User: The target is a protein adenylyltransferase.

Target sequence: MRRDAALKILREHKQELEGRYGVTRLGIFGSVARDEAAEDSDVDVVVEMAPDLFGRASLKEELETILGAKVDLVRYWRRMNHYLKRRIDMEAHYV

Starting antibody Fv: VH: EVKLEESGGGLVQPGRSMKLSCVASGFISSDSAVNWVRQSPEKGLEWIAQIEKEGPDIETYYSDSVKGRFTISRDDSKSSVYLQMKNLRSEDMGIYYCTWLQGLKENWGQGTSVTVSS VL: DVVMTQTPLSLPVSLGDQASISCRSSQSLLSEARQNRLHWYLQKPGQSPKLLIHRLSNRASGVPDRFSGSGSGTDFTLKISRVEAEDLGVYFCSQELNGKITFGGGTKLELK

The predicted pose of the binder on its target:
């Protein structure tokens, strides 16, 4: 999936996802964000939201539906793994 | 599907320690929450502790009734979660379940019985 | 801590009846960003509890559509449109707020 296609889809659904899941930020990172992804690559999605494992699992399934691709969903938070946090800080494109 | 087996329960004297184990089999996700929940006739279902994994990150949470006495931990190489219980009291007795949430599925073990008696 | 109060304690039914079980929280479970981390479980005789409904109204995998959850704020309801023998047992609500979980006291669904 191309970066701009993914971002367009996420922007179109952002308001619903905020209301349903308590998402306060939504973006992509990884190979799709770098525009290096193969057609069948997973989409790395980053969100800011409160910890909620049921909610995050439901959000992942909804994102897979709207993007038409497998999603690796990561919650961004202050004390998350430092290497992952830095990679997201460098690569992420937010809508 | 995750299948769970608790162990380590039994009879223990007040003030002593006991360690419960929960062993999982089947596919284990990098995102999961594992809880210990106890059940007694007096108090019904009581949440005790959670260990949540989000990729490489691990967070723990405790009910106020056990904070400072109980420690939840995990060993991914053994697909296991533990509950170290110190300074046990009569109100700690009951059936202890581990619960394993990954994806939209939450599995419960059969439980292990803890009896606190002098 | 949030206290969860269930009513009734016992609910006698005939097979095919509608059933309604109430759960009330001592604090609102609403938040600005999301509503109601309220869950329902069924414990059948001799078994561990099983998840029925998560986050107010979302049925867990394999749960029939005769089960529905609703409510808001402090008042929550589990409904069974047509009770079947496999539905008998004890129903628990639970809440998750500020990293803590509490359970209701249970409602026993039993034959008249």
């Amino acid at each position: 999936m191309r970066r701009d296609a993914a971002l367009k889809i996420l922007r179109e659904h952002k308001q619903e996802l905020e209301g349903r899941y308590g998402v306060t930020r939504l973006g992509i990172f990884g190979s799709v964000a770098r525009d290096e992804a193969a057609e069948d690559s997973d989409v790395d999605v980053v969100v800011e939201m409160a910890p909620d494992l049921f909610g995050r699992a439901s959000l992942k399934e909804e994102l897979e539906t709207i993007l038409g691709a497998k999603v690796d969903l990561v919650r961004y938070w202050r004390r998350m793994n430092h290497y992952l946090k830095r990679r997201i800080d460098m690569e992420a494109h937010y809508v | 599907e995750v299948k769970l087996e608790e162990s380590g329960g039994g009879l223990v004297q007040p003030g002593r320690s006991m360690k419960l184990s929960c062993v999982a089999s089947g596919f284990i996700s990098s995102d999961s929450a594992v809880n210990w929940v106890r059940q007694s006739p007096e108090k019904g279902l009581e949440w005790i502790a959670q260990i949540e994994k989000e990729g490489p990150d691990i967070e723990t949470y405790y009910s106020d009734s056990v904070k400072g006495r109980f420690t939840i931990s995990r060993d991914d190489s053994k697909s296991s979660v533990y509950l170290q219980m110190k300074n046990l009291r009569s109100e700690d007795m009951g059936i202890y379940y581990c619960t394993w949430l990954q994806g939209l599925k939450e599995n419960w073990g059969q439980g292990t019985s803890v009896t606190v008696s002098s | 801590d949030v206290v969860m109060t269930q009513t009734p304690l016992s609910l006698p039914v005939s097979l095919g009846d509608q059933a309604s079980i109430s759960c009330r929280s001592s604090q609102s479970l609403l938040s600005e960003a999301r509503q109601n981390r309220l869950h329902w479980y069924l414990q059948k005789p001799g078994q561990s509890p099983k998840l029925l409904i998560h986050r107010l109204s979302n049925r867990a995998s394999g749960v029939p559509d005769r089960f529905s959850g609703s409510g808001s704020g402090t008042d929550f309801t589990l409904k069974i449109s047509r009770v079947e023998a496999e539905d008998l047992g004890v129903y628990f609500c639970s809440q998750e707020l500020n990293g803590k979980i509490t359970f209701g006291g249970g409602t026993k669904l039993e034959l008249k």

All structures and binding effects here are computed, not measured.

The first trial is H:D31Q+H:S32H+L:H54V, numbered sequentially along each chain, with H: for heavy, L: for light and no prefix for the target. What happens?

Expert: Beforehand, H:D31 forms a salt bridge with R56, H:S32 grazes L53 and L:H54 packs against F54. The swaps give a predicted loss. H:Q31 hydrogen-bonds to R56 and the L73 backbone, H:H32 finds no steady partner and L:V54 still meets F54. H:E54 also loses its salt bridge to R75, so weaker charge pairing may be responsible.

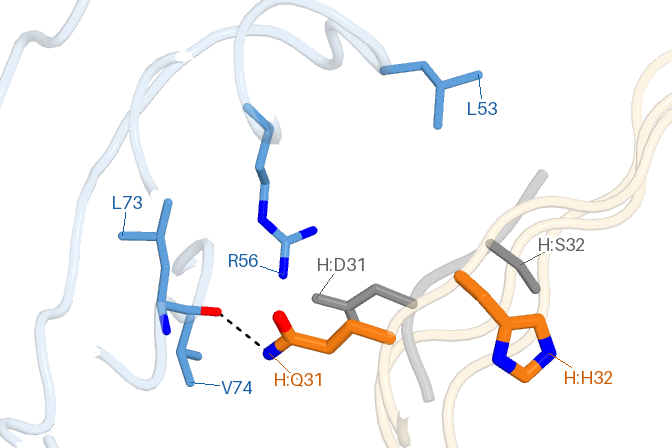
H:D31Q and H:S32H near L53, R56 and L73, with old side chains gray, new ones orange and target residues blue. Here and below, any dashes link polar atoms that lie close in one sampled model; only those that persist from model to model count as bonds in the text.

User: Back on the starting design, what about H:A33N+L:H39N+L:R55T? H:A33 rests on L53, L:H39 on F54, and L:R55 on F54 and G55.

Expert: This is expected to hurt. Both asparagines keep their partners, but L:T55 hardly reaches F54, and the pose shifts. Short polar side chains probably cover the hydrophobic L53 and F54 poorly.

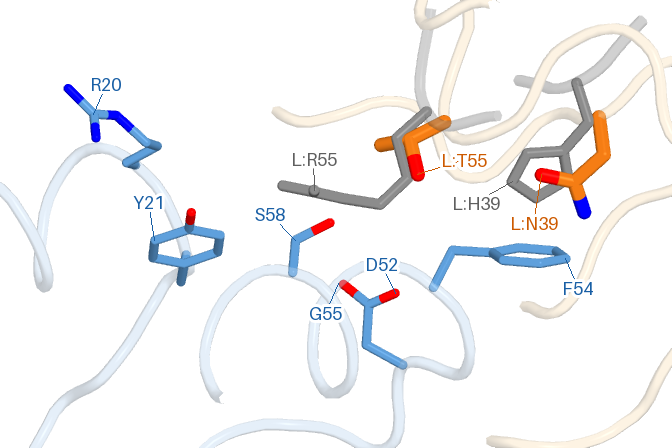
L:R55T and L:H39N beside F54 and G55.

User: And H:D57N+H:G103S+H:L104V?

Expert: H:D57 lies against W77, M80 and N81, H:G103 brushes A57, and H:L104 spans A57, S58 and E61. The trial is predicted to diminish binding. H:N57 keeps a hydrogen bond to the N81 backbone but leaves W77, H:S103 grazes E61, and the shorter H:V104 misses S58. Thinner packing is a plausible cause.

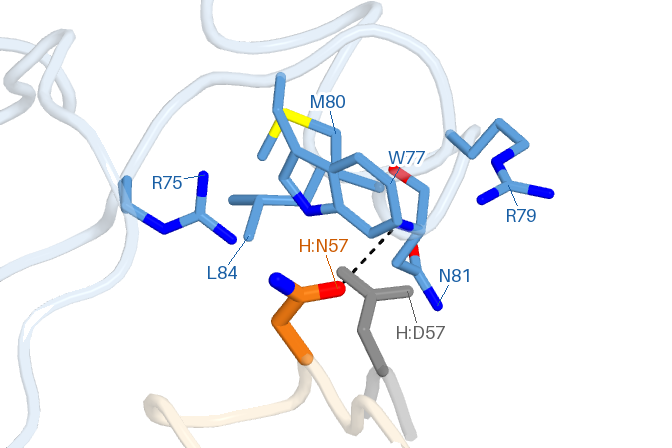
H:D57N with W77, M80 and N81.

User: How does H:E52L+H:P56L+L:Q35I fare? H:E52 has a salt bridge with R56, H:P56 packs against N81, and L:Q35 has no steady contact.

Expert: It brings a predicted gain and becomes the working design. H:L52 packs against R56, H:L56 has no steady partner, and L:I35 skims G19 through G22 and D52. H:E59 gains a salt bridge with R75. Leucine may suit the hydrocarbon stem of R56, though no swap can be credited alone.

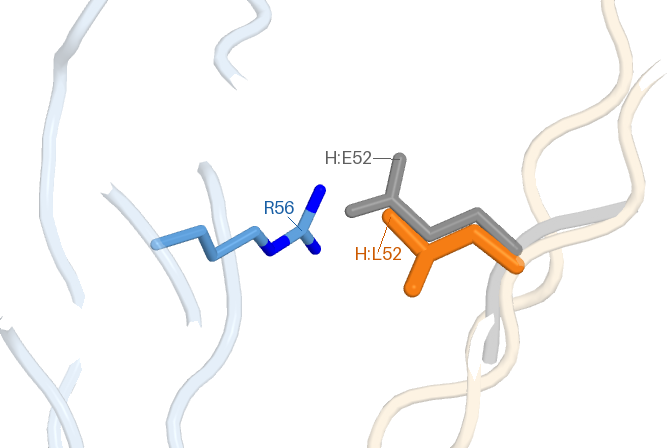
H:E52L beside R56, with the old binder laid onto the new pose.

User: On that design, what does L:R55Q+L:E96W+L:N98L do?

Expert: L:R55 covers F54 and G55 and hydrogen-bonds to S58. L:E96 sits near the like-charged D52 and hydrogen-bonds to the L53 backbone, while L:N98 grazes P51. The result is a large predicted loss. L:Q55 keeps similar contacts, L:L98 stays peripheral, and L:W96 packs on L53 and F54 without the backbone bond. That bond may matter more than relieving the repulsion, or tryptophan may be too bulky.

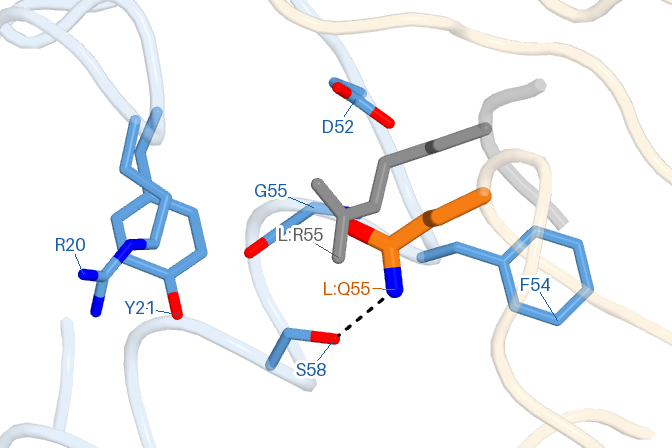
L:R55Q near F54, G55 and S58.

User: Next is H:G103E+H:L104Y+L:R55L. H:G103 brushes A57 and E61, H:L104 packs on those and S58, and L:R55 meets F54, G55 and S58.

Expert: Binding is predicted to diminish sharply. The complex cannot be placed reliably, so there are no new contacts to explain why. A glutamate near E61 or crowding by tyrosine is only a guess.

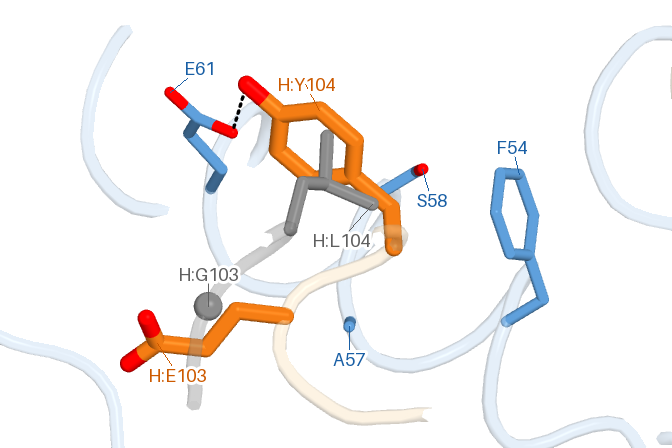
H:L104Y and H:G103E with F54, A57, S58 and E61.

User: What about H:E54N+L:I35Q+L:R37L?

Expert: In the working design, H:E54 only skims R56, K60, L73 and V74, L:I35 skims G19 through G22 and D52, and L:R37 forms a salt bridge with D52. The swaps are expected to help and are carried forward. H:N54 hydrogen-bonds to R56 and the R75 backbone and packs on V74. The restored L:Q35 bonds to the R20 backbone, while L:L37 keeps only packing with D52. The new hydrogen bonds may outweigh the lost charge pairing.

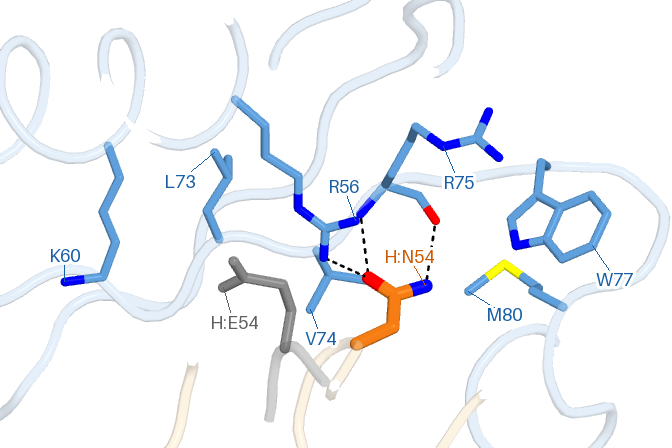
H:E54N among R56, V74 and R75.

User: From there, how does H:L52M+H:N54K+H:E59V do? H:L52 now just grazes R56, H:N54 has those new bonds, and H:E59 packs on and hydrogen-bonds to W77.

Expert: That is a large predicted loss. H:M52 and H:V59 make no steady contact, H:K54 merely brushes L84, and the H:K53 backbone lets go of R56. The polar network seems to unravel, perhaps partly because lysine is unwelcome near R56 and R75.

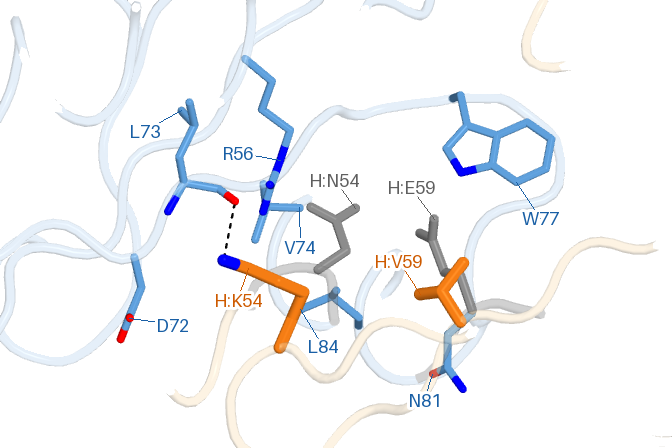
H:N54K and H:E59V with R56, W77 and L84, the old binder laid onto the new pose.

User: And H:N54K+H:D57N+H:G103N? H:N54 holds R56, V74 and R75, H:D57 rests on N81, and H:G103 brushes A57 and E61.

Expert: These are expected to hurt badly. H:K54 finds a salt bridge with D72, H:N57 moves to L84 and H:N103 grazes E61. H:E59 gains salt bridges with R56 and R75, yet these apparently cannot replace the hydrogen bonds lost at H:53 and H:54.

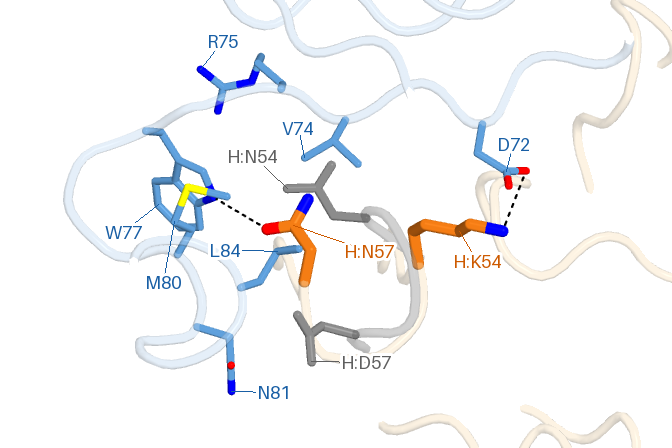
H:N54K and H:D57N near D72, N81 and L84.

User: What of H:N54Y+H:D57G+H:E59A, replacing the same H:N54 and H:D57 contacts and the hold of H:E59 on W77?

Expert: Again the predicted loss is large. H:Y54 packs on R56 and V74 without hydrogen bonds, H:G57 hardly reaches N81 and L84, and H:A59 just skims W77. Packing alone seems a poor substitute in this polar region.

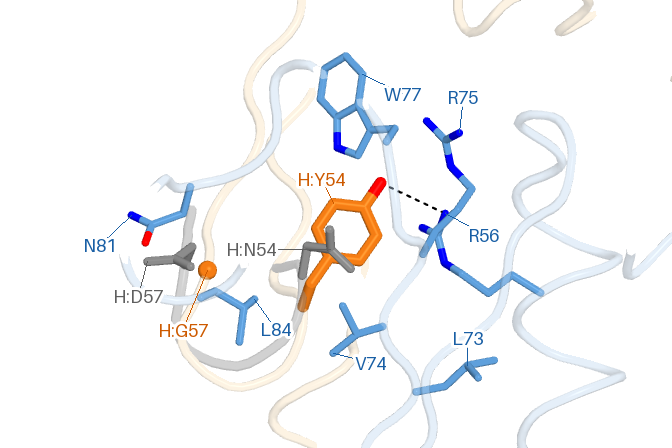
H:N54Y and H:D57G with R56, V74, N81 and L84.

User: How about H:A33D+H:G103R+H:L104F?

Expert: H:A33 rests on L53, H:G103 brushes A57 and E61, and H:L104 here packs on F54, A57 and S58. The trial is predicted to diminish binding greatly. H:R103 forms a salt bridge with E61, but H:D33 puts a charge against L53, H:F104 leaves A57, and L:R55 comes off F54. Disturbing this hydrophobic patch probably costs more than the bridge returns.

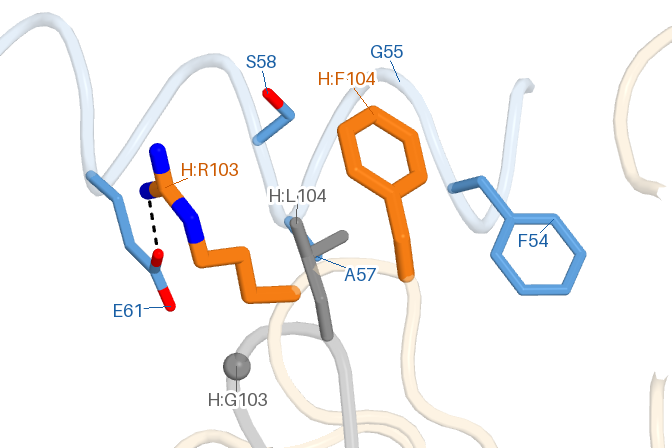
H:L104F and H:G103R beside F54, A57, S58 and E61.

User: Then H:D57M+H:L101F+L:N98Y? H:D57 touches N81, H:L101 packs against L53 and F54, and L:N98 grazes P51.

Expert: This is expected to hurt. H:M57 adds L84 and H:F101 adds A57, while L:Y98 still only grazes P51. The contacts do not explain the loss.

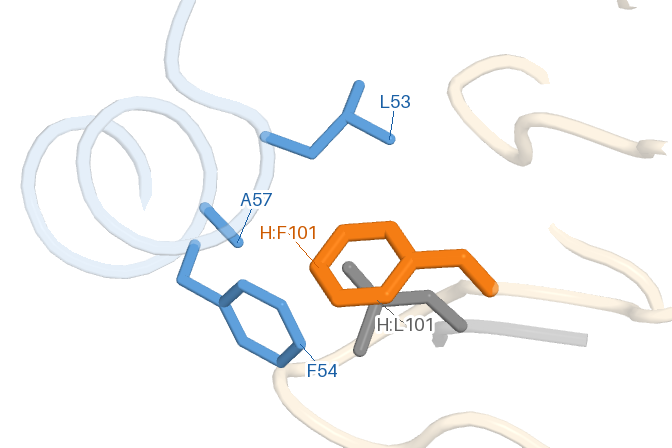
H:L101F against L53, F54 and A57.

User: What happens with H:L101Y+L:A33I+L:L37F? The old residues pack on L53 and F54, on Y21, and on D52, respectively.

Expert: A large predicted loss follows. H:Y101 and L:F37 keep their partners and L:I33 shifts to G22, but H:A33 leaves L53 and H:L104 leaves F54. The bulkier side chains may push their neighbors off the target.

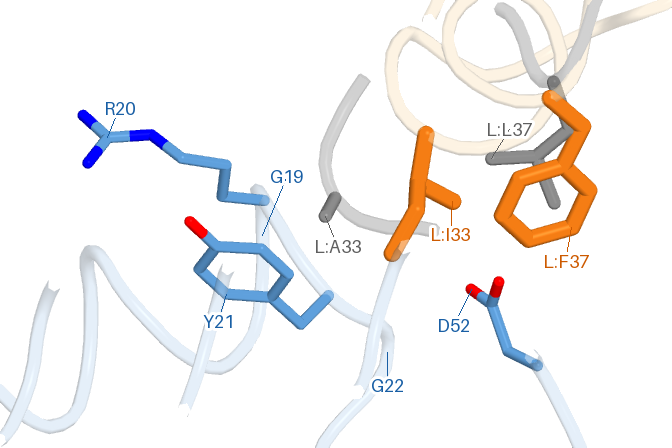
L:A33I and L:L37F near Y21, G22 and D52, with the old binder laid onto the new pose.

User: And H:N54R+H:L101S+L:N98S? H:N54 bonds to R56 and R75, H:L101 covers L53 and F54, and L:N98 brushes P51.

Expert: Together they are expected to hurt severely. No trustworthy pose emerges, so the cause is uncertain. Arginine could repel R56 and R75, and serine would offer little cover for L53 and F54.

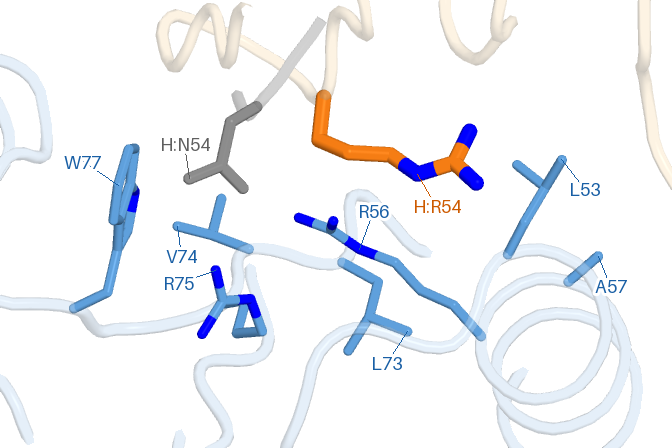
H:N54R with R56, V74 and R75.

User: What does H:S32N+H:N54S+L:L37R do? H:S32 has no steady contact, H:N54 holds R56, V74 and R75, and L:L37 packs on D52.

Expert: It is predicted to boost binding and becomes the working design. H:S54 hydrogen-bonds to R56 and the L73 backbone, the restored L:R37 regains its salt bridge with D52, and H:N32 remains without a partner. H:D57 also bonds to W77 and packs on M80. Recovering the charge pair while keeping a small polar residue at H:54 may explain the gain.

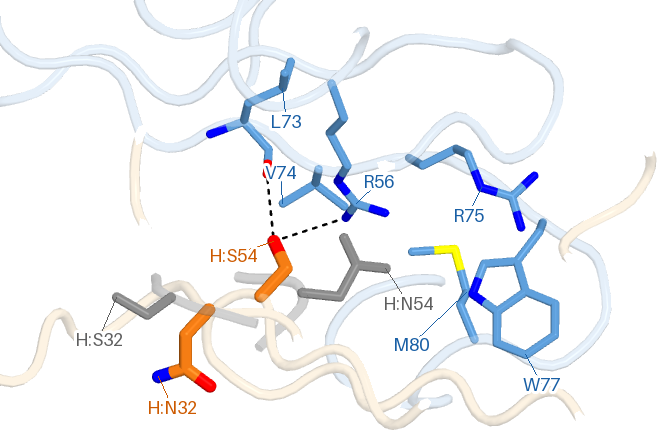
H:N54S and H:S32N with R56, L73 and W77.

User: Which design is best overall?

Expert: That last one, with a confidently modelled interface and a large predicted gain over the start. Its net changes are H:S32N+H:E52L+H:E54S+H:P56L, and the light chain is back to its original sequence.

Final design: VH: EVKLEESGGGLVQPGRSMKLSCVASGFISSDNAVNWVRQSPEKGLEWIAQILKSGLDIETYYSDSVKGRFTISRDDSKSSVYLQMKNLRSEDMGIYYCTWLQGLKENWGQGTSVTVSS VL: DVVMTQTPLSLPVSLGDQASISCRSSQSLLSEARQNRLHWYLQKPGQSPKLLIHRLSNRASGVPDRFSGSGSGTDFTLKISRVEAEDLGVYFCSQELNGKITFGGGTKLELK

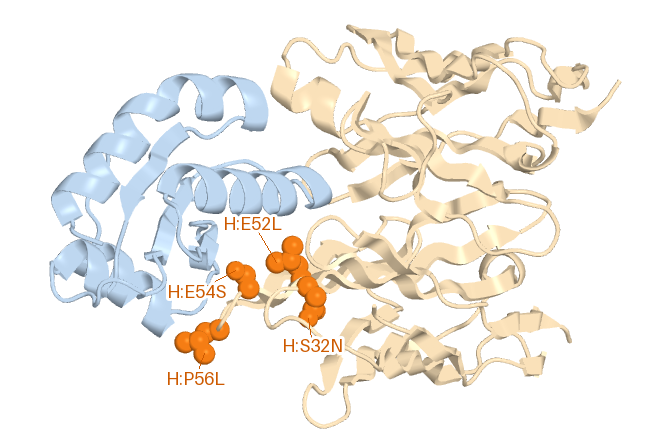
The final complex, with the target pale blue, the binder pale orange and side chains that differ from the start as orange spheres.

User: So what does this target want from a binder?

Expert: The predictions favor close hydrophobic cover on the helix running from L53 to E61. Leucine suits both H:101, on L53 and F54, and H:104, on A57, S58 and E61. L:H39, L:L51, L:H54 and the long L:R55 surround F54. Nearby, L:R37 pairs with D52 and L:E96 bonds to the L53 backbone.

Around R56 and the L73 to R75 strand, they favor leucine at H:52 and a small, neutral hydrogen-bonding residue, serine or asparagine, at H:54. Acidic side chains complete this region: H:D31 pairs with K60, H:E59 pairs with R56 and R75, and H:D57 hydrogen-bonds to W77 and the N81 backbone.

They disfavor basic or bulky residues at H:54, aromatics at H:101 and H:104, polar replacements for H:A33, any tested side chain in place of H:G103, and shortening L:R55 or H:E59. Because swaps always come in groups, these preferences are inferences, and an added contact or salt bridge does not by itself ensure a predicted gain.